# Side-chain changes in a minibinder for a DUF882 protein

The target is a DUF882 domain-containing protein from Nitrospirota, and the chain shown may be one domain of it. The site combines a short strand, a helix bearing both hydrophobic and acidic side chains, and neighbouring loops.

Target sequence: MNTTDQSKWIWTRRAFLQISLVGTLLLSDRLVGPQPVQARELPEGRLTLVNVWTNERLDVTYRDEDGNYDLPALDDVNYLLRCHYTGEVGAIDVRVLEHVNLVQAKLGSRQEIHVISGFRSPEYNAMLVRTDRHVAKNSLHMQGQAIDLLIPGVPTTKLRQAALELQYGGIGSYKRSSYVHLDSGPFRHW

Starting design, a 63-residue minibinder: MKISKKNFEKMQENAPEISKKALEEYWKENPEDENMDYGKLPPEGRKKLLKIVEKILKEKGLL

This is the structural model for those sequences.
Amino acid sequence: MNTTDQSKWIWTRRAFLQISLVGTLLLSDRLVGPQPVQARELPEGRLTLVNVWTNERLDVTYRDEDGNYDLPALDDVNYLLRCHYTGEVGAIDVRVLEHVNLVQAKLGSRQEIHVISGFRSPEYNAMLVRTDRHVAKNSLHMQGQAIDLLIPGVPTTKLRQAALELQYGGIGSYKRSSYVHLDSGPFRHW
Amino acid sequence: MKISKKNFEKMQENAPEISKKALEEYWKENPEDENMDYGKLPPEGRKKLLKIVEKILKEKGLL
């Protein structure tokens, strides 16, 4: 059997899928921002997350105070934040978690965070694009680089304002929405 | 299984190689899941994959 032609096709498809799924999990680039932060100046990477679609709850320490990441904990986050429409697990960019953690620290809150959307499968995102004019075809949710969230008892305007003051990444909200979009992209807001 | 921020970044620089090696080893050990996407693995499969990643990271001096 000539493996070159079939191997090229299989390699291209397998390599593409592997890179997009695991590569996203392992993406942690320089944040849009000026300077390294000393480990003891960062709050512990601890979050309590609730998937509003499944009612699953995860209390997780994904990064300790010394700056060490817990890979099994990050995988638990990936599962919790999976696409609720398809059930597909996508890798969550750790910078999304840091954005949320910094916002929550700025608010002085350790309350549970209600997740409306984390990873979006391409199928789900395409369906949303057809039904909601605010959904982008190349949404950062499809790369595990965005989260839509609310914190019970915290007004959306306060959540948005805390994120605006941090300028860590992208921030979105709409007047009639009860949640805020946070992402690991460049600072921008809407 | 904790990894320092510095070594986490090195892991990310090598992500394609580590991902490919880990998945190929997983499929060899679990042929019923051959070519299954990461995102469709059951929780047990993801746990096995993480153990393989841990082994690879230790071989690379990142754990």
């Amino acid at each position: 059997m000539n493996t070159t032609d079939q191997s090229k096709w299989i390699w291209t498809r397998r390599a593409f899928l592997q890179i997009s799924l695991v590569g996203t999990l392992l993406l942690s680039d320089r944040l849009v921002g000026p300077q390294p932060v000393q480990a003891r100046e960062l709050p512990e990477g601890r979050l309590t997350l609730v998937n509003v679609w499944t009612n699953e709850r995860l209390d997780v320490t994904y990064r300790d105070e010394d700056g060490n990441y817990d890979l099994p904990a990050l995988d638990d986050v990936n599962y919790l934040l999976r696409c609720h429409y398809t059930g597909e697990v996508g890798a969550i960019d750790v910078r999304v978690l840091e954005h949320v953690n910094l916002v929550q620290a700025k608010l002085g809150s350790r309350q549970e965070i209600h997740v409306i959307s984390g990873f979006r499968s391409p199928e789900y995102n395409a369906m949303l694009v057809r039904t909601d004019r605010h959904v982008a075809k190349n949404s950062l949710h499809m790369q595990g680089q965005a989260i839509d969230l609310l914190i019970p008892g915290v007004p959306t305007t306060k959540l948005r304002q805390a994120a605006l003051e941090l300028q860590y990444g992208g921030i979105g909200s709409y007047k009639r929405s009860s949640y805020v979009h946070l992402d690991s992209g460049p600072f921008r807001h809407w | 299984m904790k990894i320092s921020k510095k070594n986490f970044e090195k892991m990310q620089e090598n992500a394609p190689e580590i991902s490919k090696k880990a998945l190929e080893e997983y499929w060899k050990e679990n042929p019923e899941d051959e070519n299954m996407d990461y995102g469709k693995l059951p929780p047990e499969g993801r746990k096995k994959l993480l153990k393989i990643v841990e082994k690879i990271l230790k071989e690379k001096g990142l754990l």

The binder's N-terminal M1 and I3 make backbone hydrogen bonds with target L71 and Y69. Its first helix lays F8 on a hydrophobic patch, a connecting loop reaches target V89, and its second helix faces target P72, D75 and Y79. All structures and binding changes described here are computed predictions, not experimental observations.

Substitutions always refer to the binder, and each variant is built on, and compared with, the best design so far.

## The connecting loop, helix 2 and the N-terminus

With G39K, predicted affinity increases. The glycine, in the connecting loop, offers only a backbone hydrogen bond to target V89. Lysine keeps that bond while packing against target E88 and forming a salt bridge with it, a plausible source of the gain. The pose also shifts: binder K40 bonds to the backbone of target T86, binder S19 meets target I19, and binder Y38 trades its hydrogen bonds to target D75 and N78 for packing on Q18. G39K is carried forward.

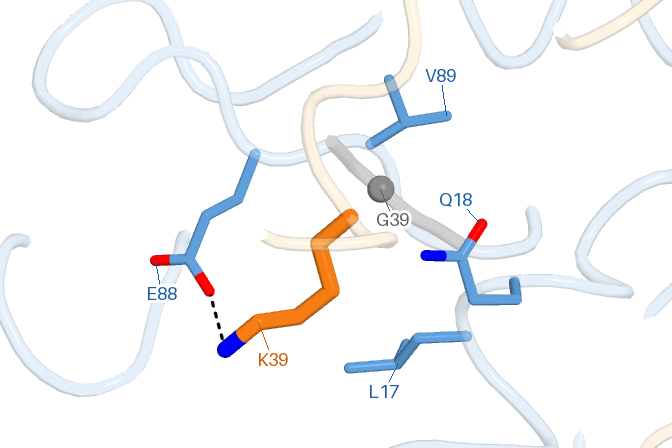
G39K near target L17, Q18, E88 and V89, with the old side chain gray, the new one orange and target residues blue. These views use one predicted model apiece and draw its polar contacts as dashes; the text goes by what most predictions agree on, which may be fewer bonds.

The L49V variant is expected to be a much weaker binder. This helix 2 leucine has no consistent target contact, and valine only grazes target V22. The losses lie in the loop: binder K39 and K40 give up their bonds to the backbone of target V89 and T86, and binder Y38 leaves target Q18, although it regains D75. Perhaps leucine supports the binder's own packing in a way the shorter, β-branched valine cannot.

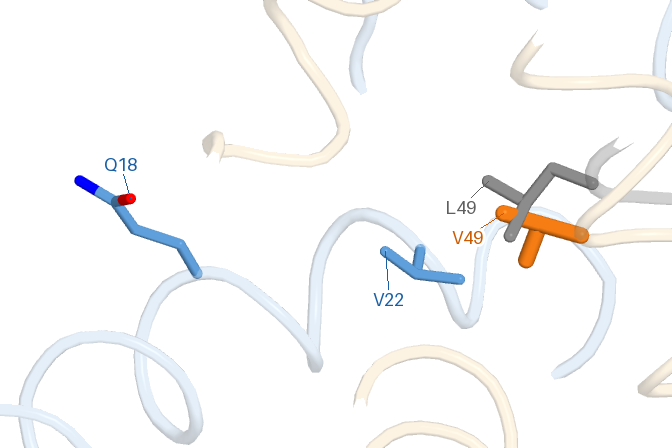
L49V with target Q18 and V22.

S4Y is far inferior by the score. The serine, in the N-terminal segment, just brushes target N68, and with tyrosine there is no reliable model of the complex. A large ring might disturb the adjacent backbone pairing, but the slight original contact does not establish a cause.

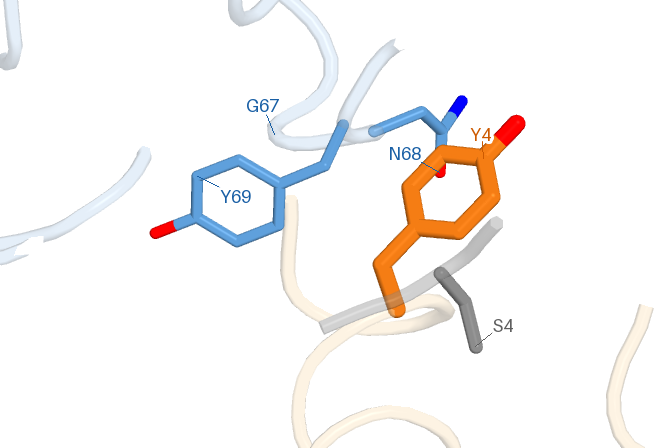
S4Y laid onto the earlier design's pose, beside target G67, N68 and Y69.

Back in the connecting loop, L41Y is predicted to be harmful. Both leucine and tyrosine lie at the very edge of contact with target Y79, so the ring adds no useful packing. Meanwhile, binder K40 loses its hydrogen bond to the backbone of target T86, suggesting that the larger neighbour nudges the loop out of place.

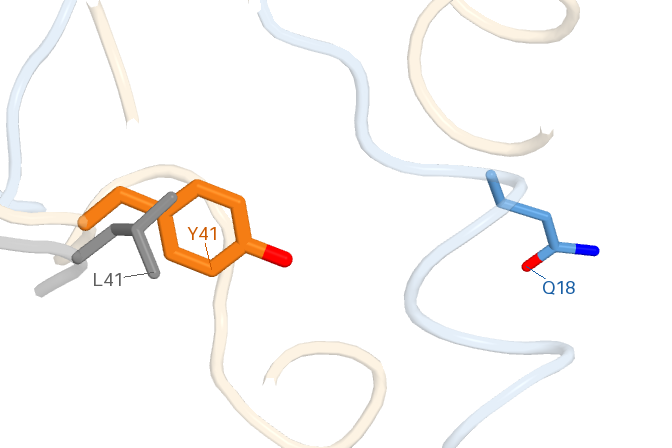
L41Y with target Q18.

## The hydrophobic patch and the face of helix 2

When F8K is combined with R46G, predicted affinity decreases sharply. In helix 1, F8 packs against target Y69, L71, L74 and V94; in helix 2, R46 forms a salt bridge with target D75 and rests on Y79. The variant finds no dependable placement. Putting a charge on a hydrophobic patch and deleting a paired side chain could each be costly, and their effects cannot be separated here.

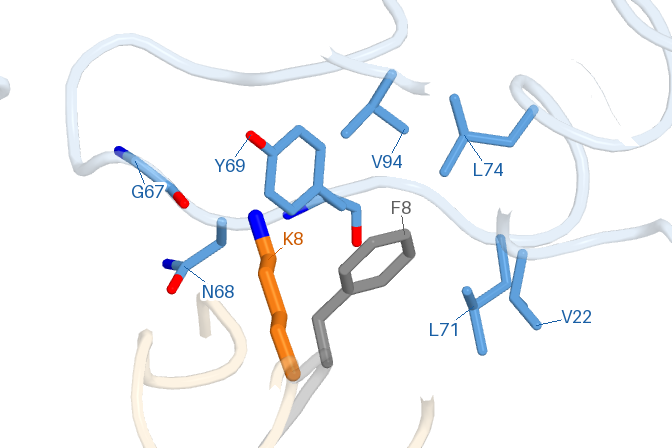
F8K laid onto the earlier design's pose, among target Y69, L71, L74 and V94.

The pair F8V and K39D is also expected to bind far more weakly, and its binding mode is unresolved. Valine remains hydrophobic but probably covers too little of the patch that phenylalanine spans. Aspartate replaces the lysine paired with target E88, which would turn attraction into repulsion. Either change could account for the result.

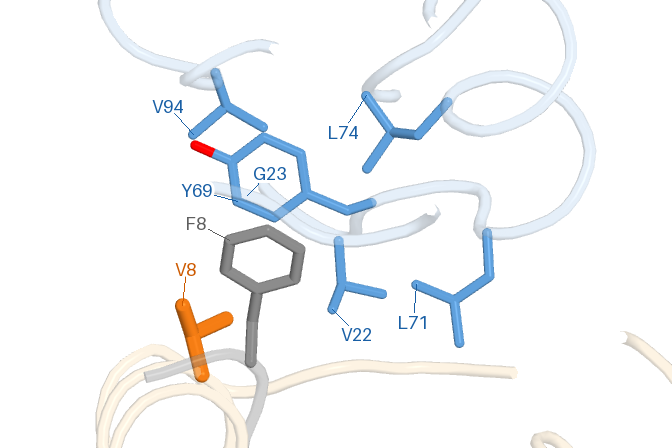
F8V laid onto the earlier design's pose, near target Y69, L71, L74 and V94.

V53I leaves predicted affinity essentially unchanged. The helix 2 valine only skims target L21, whereas isoleucine packs on target L26 in a shifted pose. Binder Q12 and L23 also pick up target L27 and V22. These additional contacts bring no clear advantage, and valine stays.

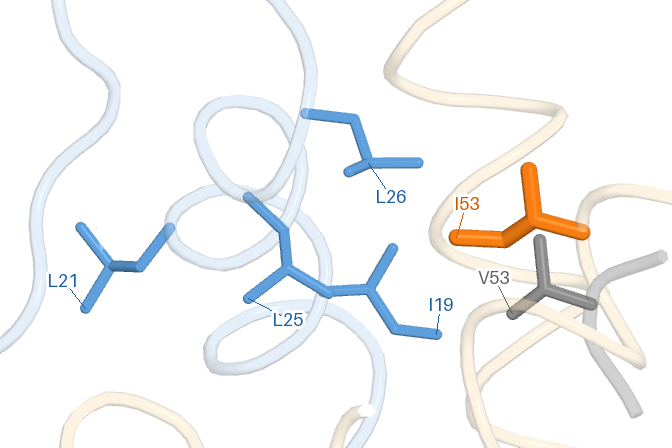
V53I with target I19, L21, L25 and L26.

R46K, conservative as it looks, is predicted to be very harmful. The complex can no longer be modelled with confidence, although lysine keeps the positive charge facing target D75. Charge alone therefore seems insufficient. Arginine reaches farther, and its flat guanidinium group can donate several hydrogen bonds and lie against a ring, which may let it serve target D75 and Y79 together.

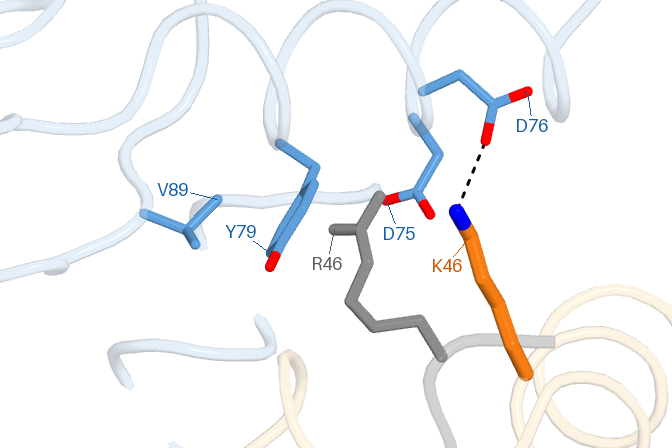
R46K with target D75, D76, Y79 and V89.

## The target strand and the edge near L21

K5D makes the design far inferior by the score. The lysine, at the start of helix 1, packs on target Y69, and the aspartate variant has no trustworthy pose. A short carboxylate may be a poor replacement for a nonpolar stretch of side chain here, particularly with acidic target residues on the same strand. This need not mean that a positive charge is required.

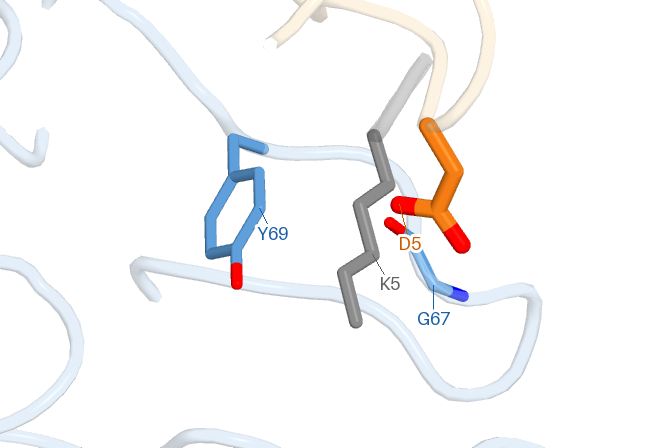
K5D laid onto the earlier design's pose, beside target G67 and Y69.

Predicted affinity also decreases steeply with K2E. The N-terminal lysine forms a salt bridge with target D64 and packs against N68. Glutamate would set one carboxylate against another, a likely reason why this variant cannot be placed convincingly on the target.

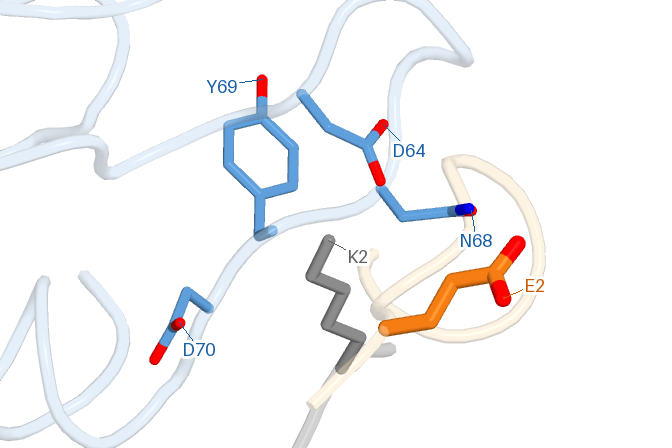
K2E laid onto the earlier design's pose, with target D64, N68, Y69 and D70.

V53A is predicted to be harmless, though no more than that. Alanine gives up valine's marginal contact with target L21, and as the pose shifts, binder S19 and Y38 leave target I19 and Q18. Since both a smaller and a slightly larger side chain fare about the same, position 53 appears to contribute little. Valine is retained.

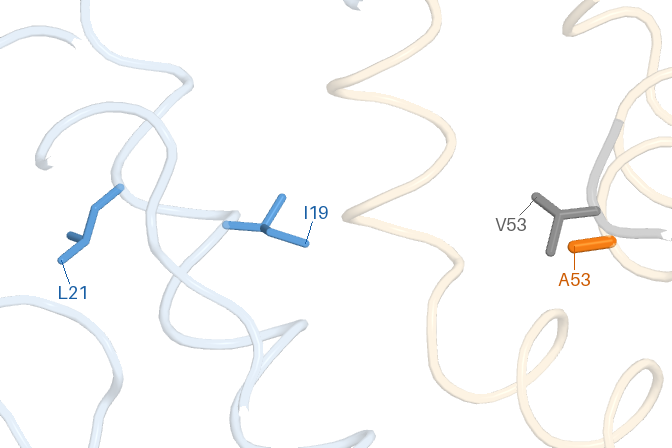
V53A with target I19 and L21.

## Around target P72, D75 and Y79

Together, I18V, L23R and R46E are expected to give a much weaker binder. In helix 1, I18 has no persistent target contact and L23 packs on target Q18. The variant shortens the first, charges the second and puts an acid opposite target D75, leaving the pose uncertain. Losing R46 may be enough, given the lysine result, but the helix 1 changes are not tested alone.

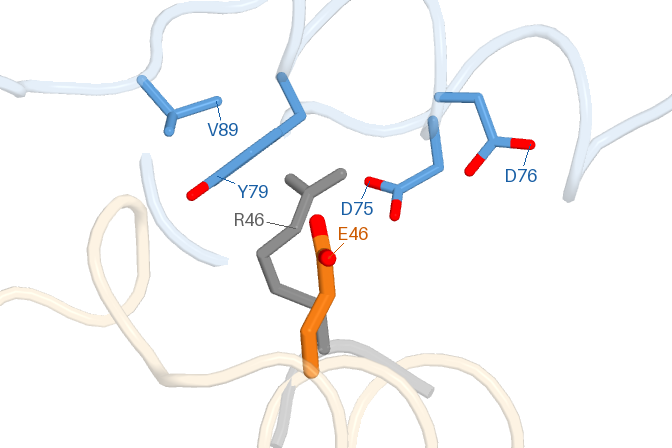
R46E laid onto the earlier design's pose, facing target D75, D76, Y79 and V89.

The helix 2 combination R46A, L50K and V53F is far inferior by the score, and no credible complex emerges. Alanine cannot bridge to target D75, lysine puts a charge where L50 packs on target P72, and phenylalanine adds bulk near target L21. The tolerance of small changes at position 53 may not extend to a ring, but this variant cannot tell us.

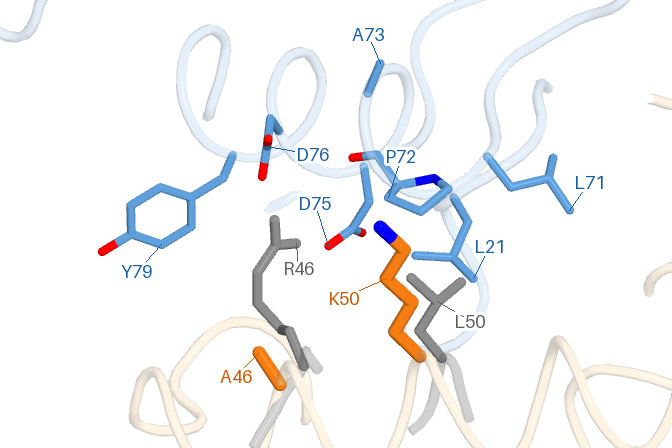
R46A and L50K laid onto the earlier design's pose, near target L21, P72, D75 and Y79.

With E13N, D37L and L50Y, predicted affinity decreases greatly. Binder E13, in helix 1, makes no regular contact, while D37 in the loop sits near the like charge of target E88. Removing that repulsion might help, yet the variant has no well-defined pose. Tyrosine may be too bulky for leucine's place against target P72, or the other substitutions may unsettle the binder itself.

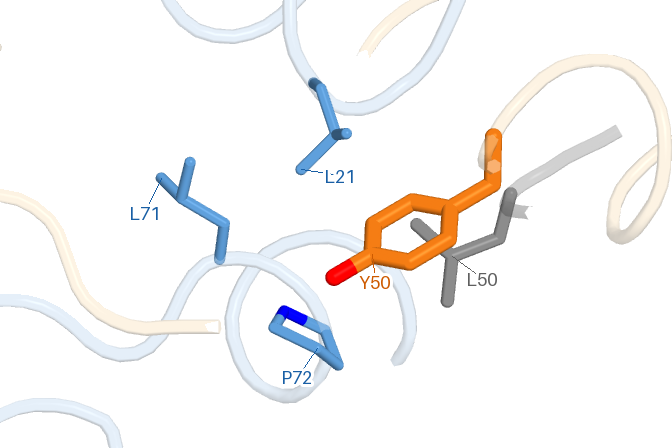
L50Y with target L21, L71 and P72.

L49I with L50E is predicted to be strongly harmful, again leaving the placement in doubt. Glutamate would replace hydrophobic packing on target P72 with a negative charge close to target D75. L49 has no stable target contact to lose, but isoleucine is β-branched like the valine tried earlier, so both substitutions are suspect.

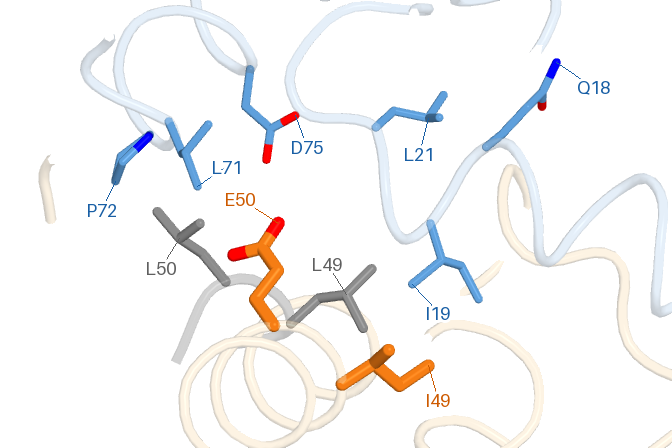
L50E and L49I with target I19, L21, P72 and D75.

A variant carrying K2S, I3V and R46Y is expected to bind much more weakly and yields no reliable pose. Serine and tyrosine cannot make the salt bridges to target D64 and D75. Valine could keep I3's backbone bond to target Y69 but offers less surface to Y69 and L71. With separate parts of the interface altered, no single substitution can be blamed.

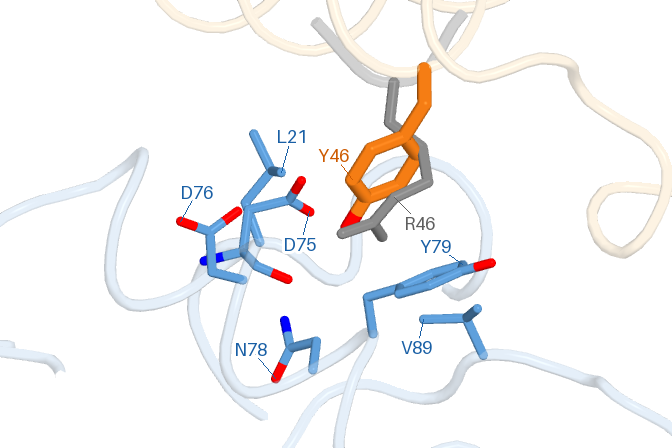
R46Y laid onto the earlier design's pose, near target D75, N78, Y79 and V89.

## Outer helix positions, the start of helix 1 and the loop

E29Q with K47R is superior by the score. Neither position, in helices 1 and 2 respectively, touches the target consistently before or after, and the only contact change is that binder S19 leaves target I19. The contacts do not explain the gain, which might reflect the removal of a negative charge or altered helix stability. Both substitutions are carried forward.

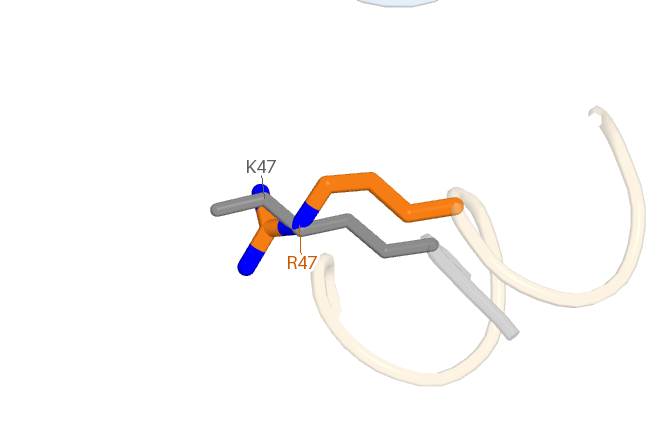
K47R, with no target residue close enough to be drawn.

With K5P, K6E and Y38M together, predicted affinity increases. Proline packs on target G67, whereas the lysine lay against Y69, and position 6 stays clear of the target. Methionine makes no lasting contact, giving up Y38's packing on target Q18 and L21 and its hydrogen bond to the Q18 backbone. Proline and glutamate both suit a helix's first turn, so they may steady helix 1, but none of the substitutions can be credited individually. All three are kept.

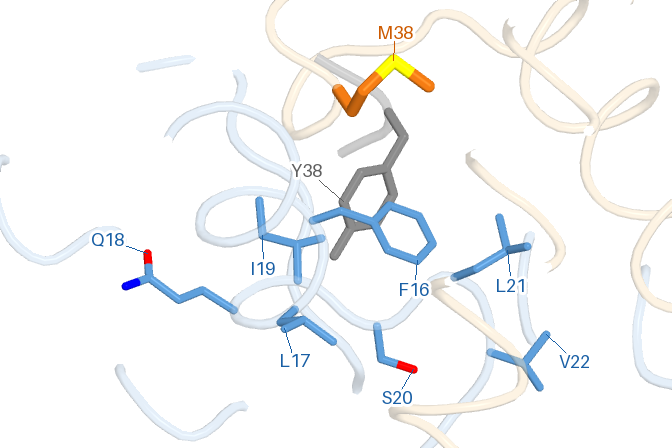
Y38M beside the target stretch from F16 to V22, including Q18 and L21.

## The resulting complex

The best design overall carries K5P, K6E, E29Q, Y38M, G39K and K47R. It is expected to be a much stronger binder than the starting design, and its interface is modelled with confidence.

Final sequence: MKISPENFEKMQENAPEISKKALEEYWKQNPEDENMDMKKLPPEGRRKLLKIVEKILKEKGLL

The original contacts of binder M1, K2, I3, F8 and R46 persist. Helix 1 now lays S19 and L23 on target F16 and W27 on target T12, while binder E34 pairs with target K8. In helix 2, L49 and V53 both pack on target L21.

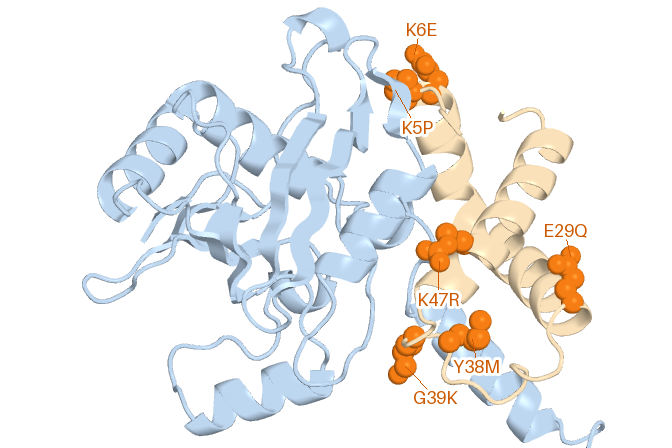
The whole final complex, with the target pale blue, the binder pale orange and side chains that differ from the start as orange spheres.

## What this target wants from a binder

The predictions favor an N-terminal segment that pairs its backbone with target Y69 and L71, together with basic side chains facing the target's acids: lysine at binder position 2 for D64, lysine at 39 for E88, and arginine specifically at 46 for D75 and Y79. They also favor keeping a large hydrophobic residue at 8, over target Y69, L71, L74 and V94, and leucine at 50, against target P72, although those positions are only changed alongside others.

The modelled results argue against acids opposite the target's carboxylates, aspartate at binder position 5, tyrosine at 4 or 41, and β-branched replacements for L49. There is more freedom at 53, which accepts alanine or isoleucine. Proline at 5 and methionine at 38 are accommodated, at least in combination with glutamate at 6.